The target is the nucleotidyltransferase substrate binding protein from endosymbiont GvMRE of Glomus versiforme.

Target sequence: MPRYILDGELDIEHLISARDFLAEALQEAETKLEIAGTIQAFEVCYELTWKTLKKVLFAYGVEASSARETFRLAAQQGWISNPKTWFVYLKKRNITVHEYQEQIMEKVYPVLPQFLKNLNSLIKKLEKL

Starting binder sequence: MFEELDEEEEELLEDFLQQLANGKNMSLEERFEDLKEQFREFLEFRREREERRERRRRRRRRR

Here is the predicted structure of the unmutated complex.
């Protein structure tokens, strides 16, 4: 089910689907196995977020070359309130790649509810474009 | 928030983590579809285990 923004120039369906899945996973997960899956949903959401923002910026004539630059520029546009919040999520995503599962559960999982809230706010901003 | 896993669950977790390590050749969209399928399987596995445990408890109570 497509979800177009920028007068039909960009479809953000995949980002919205990933957000919906993360929300479902956070509600349903109880075991370590389900939590591991939820953490992977976070990774997908994070990557789709900055890649979607990069595409939106490009449509505005702004080229971002990294996730950090992407969030900084998105904040300048008013789509997010503080890029440092999203820099924290970059650090959390790096933990999911480099750390063992127990440390990931300890350091990453507790921040996912707030990440979801911030992602929901961002998607609402994007949907108005 | 660590819940103990039995030996069968530990093997499923290890297989899942191995698949993630091997999935670097997949597109983000393919990884997402695969993840959704795997998560559904985790939930079903838990329900089946809970059903087996409940049936065993009912049999013991009827004795």
């Amino acid at each position: 089910m497509p979800r177009y923004i920028l007068d039909g120039e960009l479809d953000i369906e995949h980002l919205i689907s990933a957000r919906d899945f993360l929300a479902e996973a956070l509600q349903e997960a109880e075991t370590k196995l389900e939590i591991a899956g939820t953490i992977q949903a976070f990774e997908v959401c994070y990557e789709l977020t900055w890649k979607t923002l990069k595409k939106v910026l490009f449509a505005y004539g702004v080229e971002a070359s990294s996730a950090r630059e992407t969030f900084r520029l998105a904040a300048q546009q008013g789509w997010i309130s503080n890029p440092k919040t999203w820099f924290v999520y970059l650090k959390k995503r790096n933990i999911t790649v480099h750390e063992y599962q127990e440390q990931i559960m300890e350091k990453v999982y507790p921040v996912l509810p707030q990440f979801l809230k911030n992602l929901n706010s961002l998607i609402k901003k994007l949907e108005k474009l | 928030m660590f819940e103990e896993l039995d030996e069968e669950e530990e093997e499923l977790l290890e297989d899942f983590l191995q698949q993630l390590a091997n999935g670097k050749n997949m597109s983000l969209e393919e990884r997402f579809e695969d993840l959704k399928e795997q998560f559904r399987e985790f939930l079903e596995f838990r329900r089946e285990r809970e059903e087996r445990r409940e049936r065993r408890r009912r049999r013991r109570r009827r004795r």

All structures and outcomes here were computed, so each verdict reflects a predicted interface and not a measured affinity.

## Candidate 1: F32L

F32L, in the binder's second helix, made predicted binding much stronger and was carried forward. The leucine lay against the same target residues as the phenylalanine had: S17, A18, F21 and V44. Binder K36 gained a hydrogen bond to target S17, while binder F39 lost touch with target G37. A smaller hydrophobic side chain probably let the helix settle more comfortably on this patch.

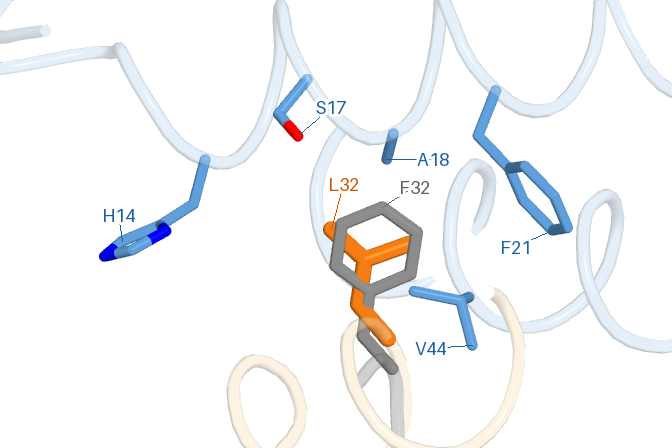
F32L, with the old side chain in gray, the new one in orange, and target H14, S17, A18, F21 and V44 in blue. In every panel, a dashed line is a polar contact in that particular model; a bond that most other predictions lack is treated as absent in the text.

## Candidate 2: L17H, L20V, L43K

Together, L17H, L20V and L43K improved the modelled interface, giving the next parent. Binder L43 had rested against the acidic target residues E28 and E34. Lysine kept the E34 contact and formed salt bridges with target E24 and E28. Binder position 17 stayed marginal, and V20 still reached target Q40. Charge pairing is a plausible explanation, though no mutation was tested alone.

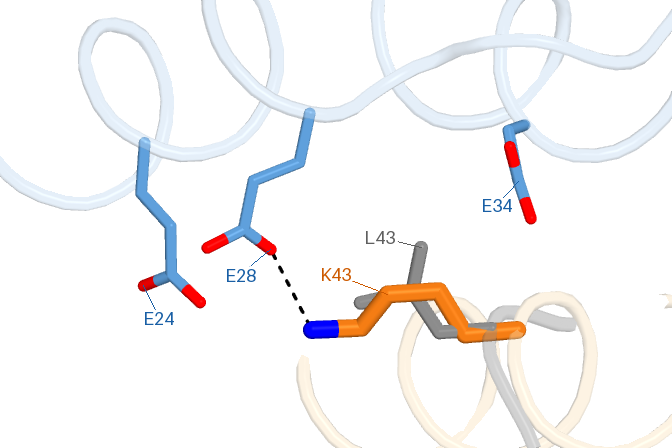
L43K beside target E24, E28 and E34.

## Candidate 3: E29Q, F42Q

E29Q with F42Q gave a far poorer predicted binder and was dropped. The glutamines kept the old contacts and added hydrogen bonds, Q29 to target H14 and Q42 to target T31. However, the binder shifted on the target, and its E9, L12 and L13 all left target L33. A polar residue at binder position 42 may have weakened the hydrophobic cluster around that leucine.

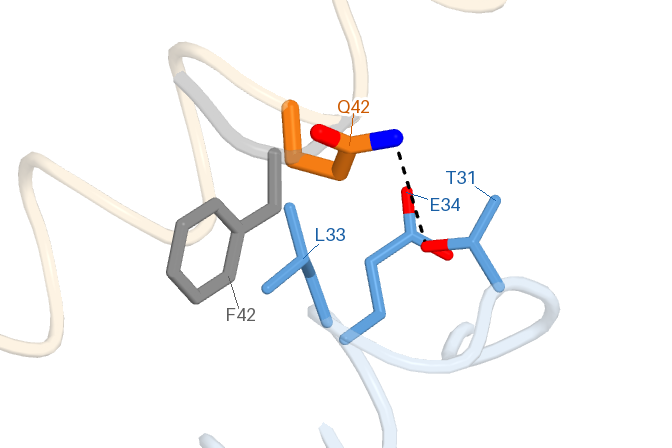
F42Q with target T31, L33 and E34.

## Candidate 4: F16Y, L35M

With F16Y and L35M, the modelled interface deteriorated sharply, and the parent stood. Binder F16 had covered target A36, G37 and Q40; tyrosine kept only A36, hydrogen bonding to its backbone. Methionine traded target G37 for V44, while binder L32 lost target V44 and binder V20 lost target Q40. Either longer side chain could have disturbed a close fit between the helices.

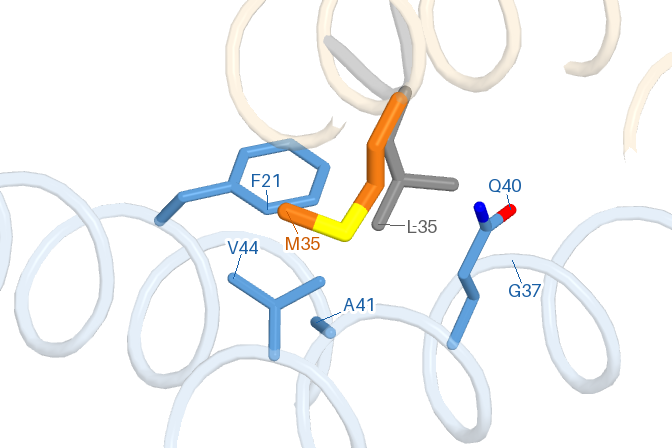
L35M among target F21, G37, Q40, A41 and V44.

## Candidate 5: F2P

F2P left predicted binding essentially unchanged and was not kept. In this parent, neither residue made a lasting target contact from the binder's N-terminal loop, so there was apparently little to lose.

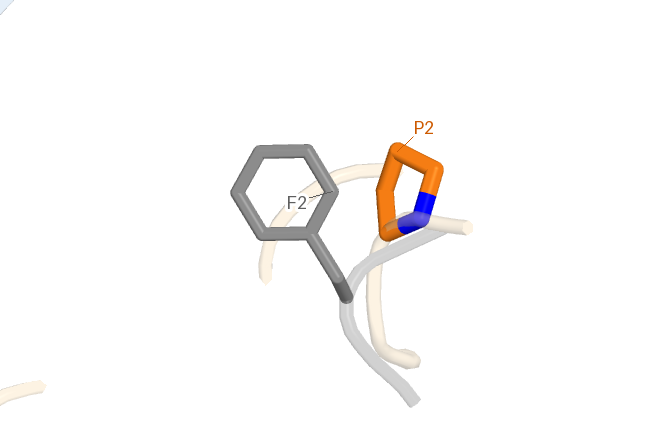
F2P, with no target residue near enough to draw.

## Candidate 6: H17L, E44V

H17L and E44V were expected to enhance affinity, and both were retained. The histidine had only grazed target A36 and Q101, whereas the restored leucine sat against Q101. Binder position 44 had no persistent target contact before or after, and its neighbour K43 lost contact with target E34. Better packing by the leucine could explain the gain, but an indirect effect of the valine remains possible.

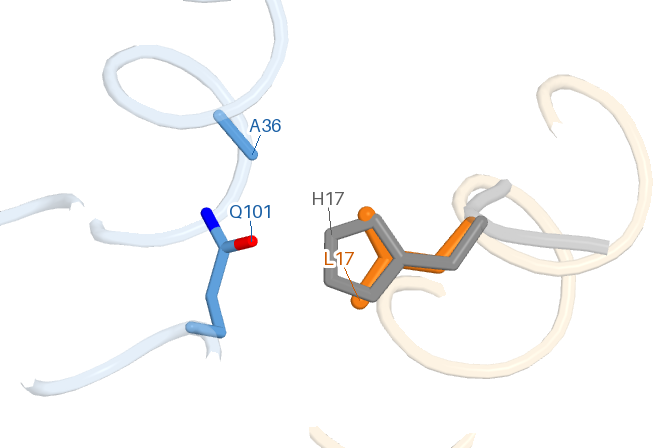
H17L near target A36 and Q101.

## Candidate 7: E37R

E37R made no appreciable difference to the modelled interface, so the parent stayed. Neither side chain engaged the target from this spot on the second helix, which probably explains why reversing the charge was tolerated.

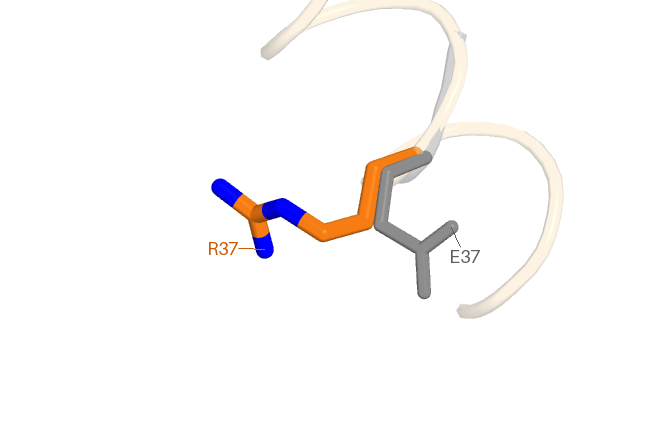
E37R, without any target residue in drawing range.

## Candidate 8: L12K, F42L

L12K plus F42L produced a better predicted binder, which became the parent. Lysine still leaned on target L33, as its long aliphatic stem allows, and binder L42 kept the phenylalanine's contacts with target L33 and E34. Binder E9 lost a hydrogen bond to the backbone of target K32, but the binder's loop now engaged that residue through F2, L5 and the backbone of E3. Since the mutated positions kept their partners, their contacts alone do not explain the gain.

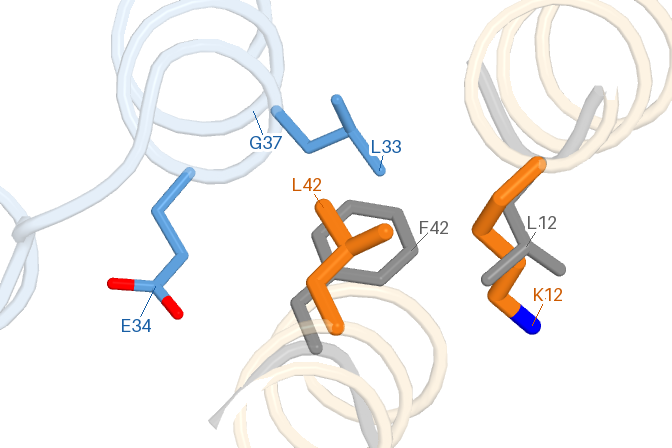
F42L and L12K with target L33, E34 and G37.

## Candidate 9: F2P, Q19E, K43L

Predicted binding was much weaker with F2P, Q19E and K43L, and none was kept. Binder L43 touched target E28 and E34 but could not replace the lysine's salt bridge to E28. Proline still met target K32, yet binder E3 and L5 let go of it. Binder position 19 stayed off the interface. Both the lost charge pair and the loosened loop may have contributed.

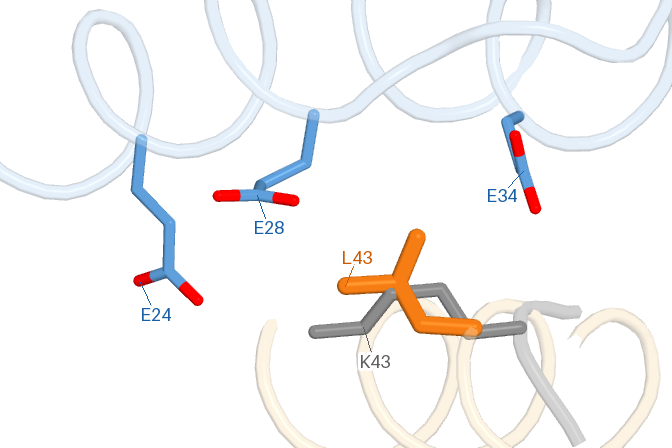
K43L beside target E24, E28 and E34.

## Candidate 10: F2P, K43L

F2P and K43L without Q19E were also expected to reduce affinity greatly, and were discarded. The salt bridge to target E28 vanished again, and this time the proline lost target K32. Because F2P had been neutral earlier, suspicion falls on placing leucine among glutamates, although F2 had made no stable contact in that earlier parent.

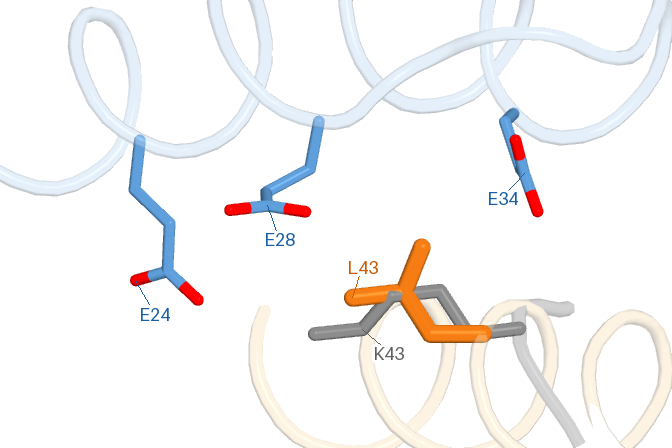
K43L and the target glutamates E24, E28 and E34.

## Candidate 11: L35T, K43Y

L35T with K43Y made a poorer predicted binder, leaving the parent in place. Threonine retained target Q40 and A41 but fell short of target F21, which binder L32 also lost. Tyrosine only brushed target E28 and E34, with no salt bridge. Thinner hydrophobic packing and lost charge pairing are both plausible causes.

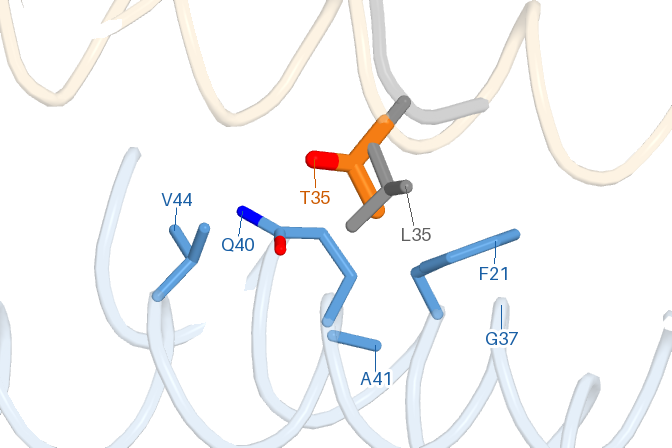
L35T among target F21, G37, Q40, A41 and V44.

## Candidate 12: M1Q, F2Q

After M1Q and F2Q, predicted binding held level, and the parent was retained. Binder M1 had touched target M105 and binder F2 had touched target K32, but neither glutamine found a stable partner. These terminal contacts therefore seemed dispensable, which adds to the case against K43L in candidate 10.

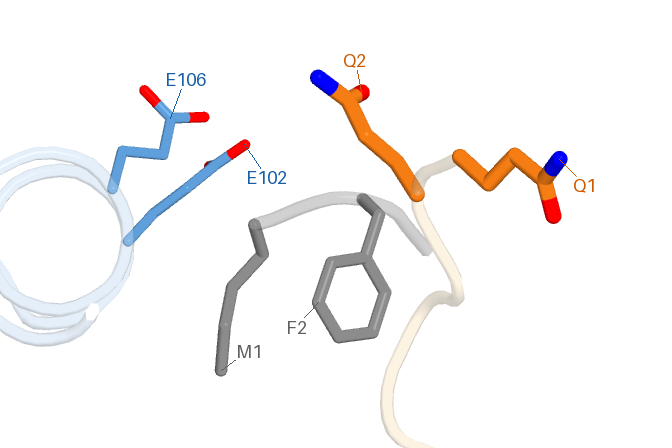
M1Q and F2Q, with the old binder overlaid on the new pose, near target E102 and E106.

## Candidate 13: E3R, L5M

E3R and L5M left the modelled interface about as good as the parent's and were not adopted. The hydrogen bond from binder position 3 to target K32 survived the charge reversal, presumably because it used the binder's main chain. Methionine kept target K32 and gave up L33 at no evident cost.

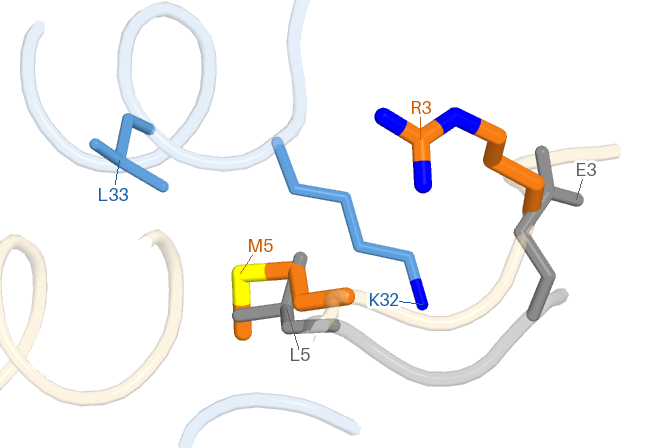
L5M and E3R with target K32 and L33.

## Candidate 14: L5M, K24E

L5M paired with K24E was expected to leave affinity much the same, and the parent remained. Methionine behaved as before. K24E, in the first helix, removed a salt bridge to target E43, and binder L28 lost target K51. That charge pair apparently contributed little.

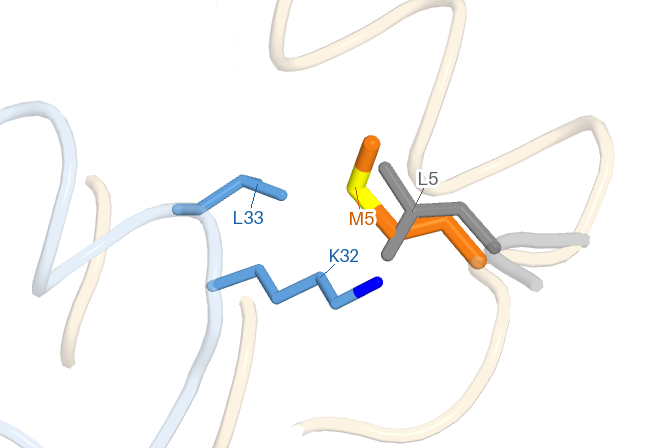
L5M next to target K32 and L33.

## Candidate 15: L13W, R46K

L13W and R46K caused a large deterioration in the modelled interface and were rejected. Where leucine had met only target L33, tryptophan spread over target K32, L33, A36 and Y100. Lysine preserved the arginine's salt bridges to target E30 and E34 but packed less against E30. Binder E3, L5 and L17 lost their respective contacts with target K32, L33 and Q101. The bulky indole may have displaced its neighbours, though R46K could share responsibility.

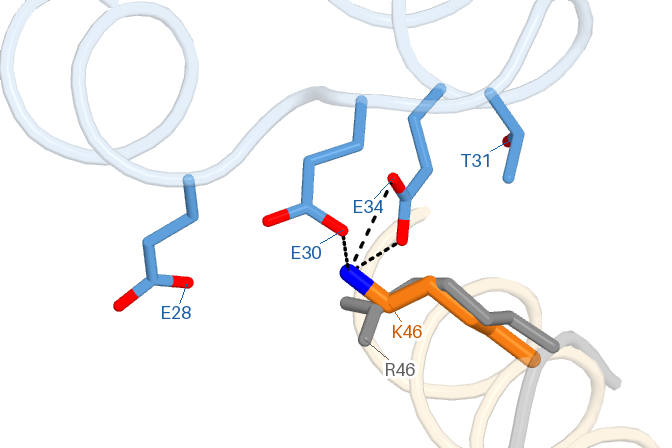
R46K with target E28, E30, T31 and E34.

## Candidate 16: E9R, F39Y

E9R with F39Y made predicted binding far weaker, so neither went forward. Binder E9 had skimmed target L33, and arginine made no lasting contact. Tyrosine kept the ring's contacts with target F21, A25, E34 and G37 and added hydrogen bonds to the backbone of target A25 and A29. Meanwhile, binder F2, E3 and L5 all released target K32. Arginine might have repelled that lysine, or accommodating the hydroxyl might have strained the fit.

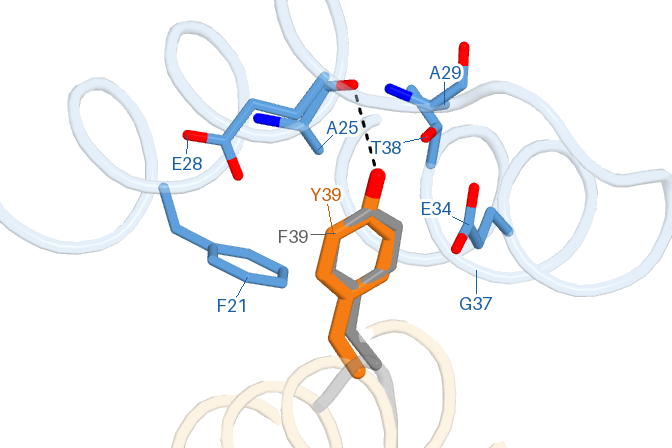
F39Y surrounded by target F21, A25, E28, A29, E34, G37 and T38.

## Candidate 17: M1R, E3S

M1R and E3S gave a comparable predicted binder that did not replace the parent. Arginine lost the methionine's contact with target M105, while serine maintained the main-chain hydrogen bond to target K32. Again, side-chain identity at the binder's tip seemed to matter little.

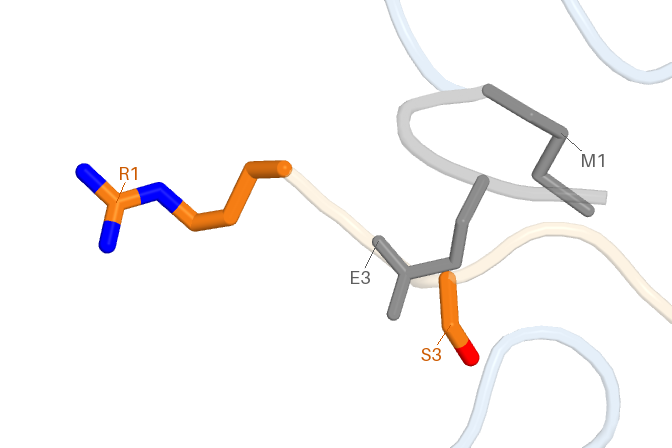
M1R and E3S, with the old binder overlaid on the new pose and no target residue close enough to show.

## Candidate 18: E3F, F39Y

Combining E3F with F39Y left predicted binding about where it was, and the parent stood. Tyrosine again hydrogen bonded to the backbone of target A25 and A29. Binder F3 lay across target K32, Q101, E102 and M105, its backbone hydrogen bond moving from K32 to E102, while binder F2 lost target K32. Either F39Y was roughly neutral and E9R drove the loss in candidate 16, or the new loop contacts offset a cost of the tyrosine.

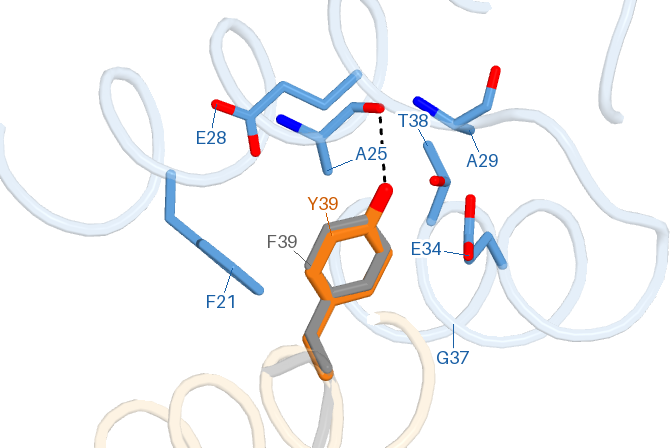
F39Y with target F21, A25, E28, A29, E34, G37 and T38.

## Candidate 19: R31Q, L32A

R31Q and L32A had little net effect on predicted binding and were not carried forward. Glutamine gave up the arginine's salt bridge to target E43. Alanine lost target S17, A18 and F21 and scarcely reached target V44. The contacts do not explain why this cost so little. Taken with candidate 1, it suggests that shedding the phenylalanine's bulk mattered more than the leucine's own packing.

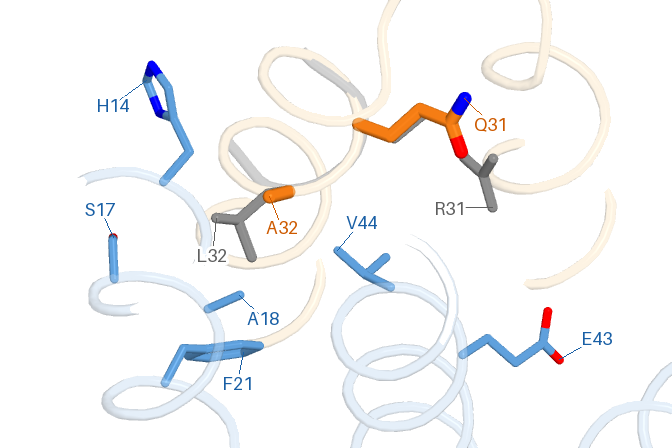
L32A and R31Q with target H14, S17, A18, F21, E43 and V44.

## The final design

The best design was candidate 8, a far better predicted binder than the start, with a confidently modelled interface. It carried L12K, L20V, F32L, F42L, L43K and E44V; position 17 had returned to its original leucine.

Final binder sequence: MFEELDEEEEEKLEDFLQQVANGKNMSLEERLEDLKEQFRELKVFRREREERRERRRRRRRRR

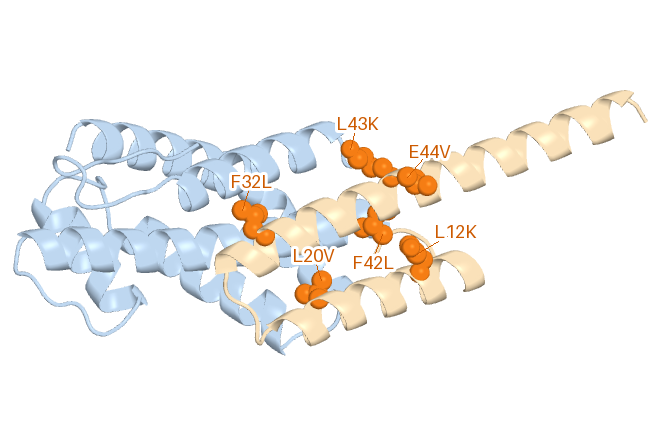
The final complex, with the target in pale blue, the binder in pale orange and the side chains that differ from the start as orange spheres.

## What this target wants from a binder

The predictions favor a closely fitted hydrophobic face across both binder helices. Binder F16, L35 and F39 covered the target surface formed by F21, A25, A36, G37, Q40 and A41, while binder L13, L42, F45 and K12 gathered around target L33. At binder position 32, a modest aliphatic side chain was preferred to phenylalanine, the only gain traced to a single mutation. Leucines at binder positions 17 and 42 also accompanied gains.

Beside this face, the predictions favor positive charge opposite the target's acidic patch, with binder K43 pairing with target E28 and binder R46 with target E30 and E34. Every candidate that replaced K43 had weaker predicted binding, although each carried other mutations. By contrast, either salt bridge to target E43 could be lost, and the side chains at binder positions 1, 2, 3 and 5 tolerated change.

The predictions argue against leucine or tyrosine at binder position 43. More tentatively, since these mutations came in pairs, they disfavor glutamine at 42, methionine or threonine at 35, tyrosine at 16, tryptophan at 13 and arginine at 9. Several poorer models also brought binder R31 close to target R93, a potential repulsion worth checking. Added hydrogen bonds were no guarantee of stronger predicted binding, particularly when the surrounding packing was lost.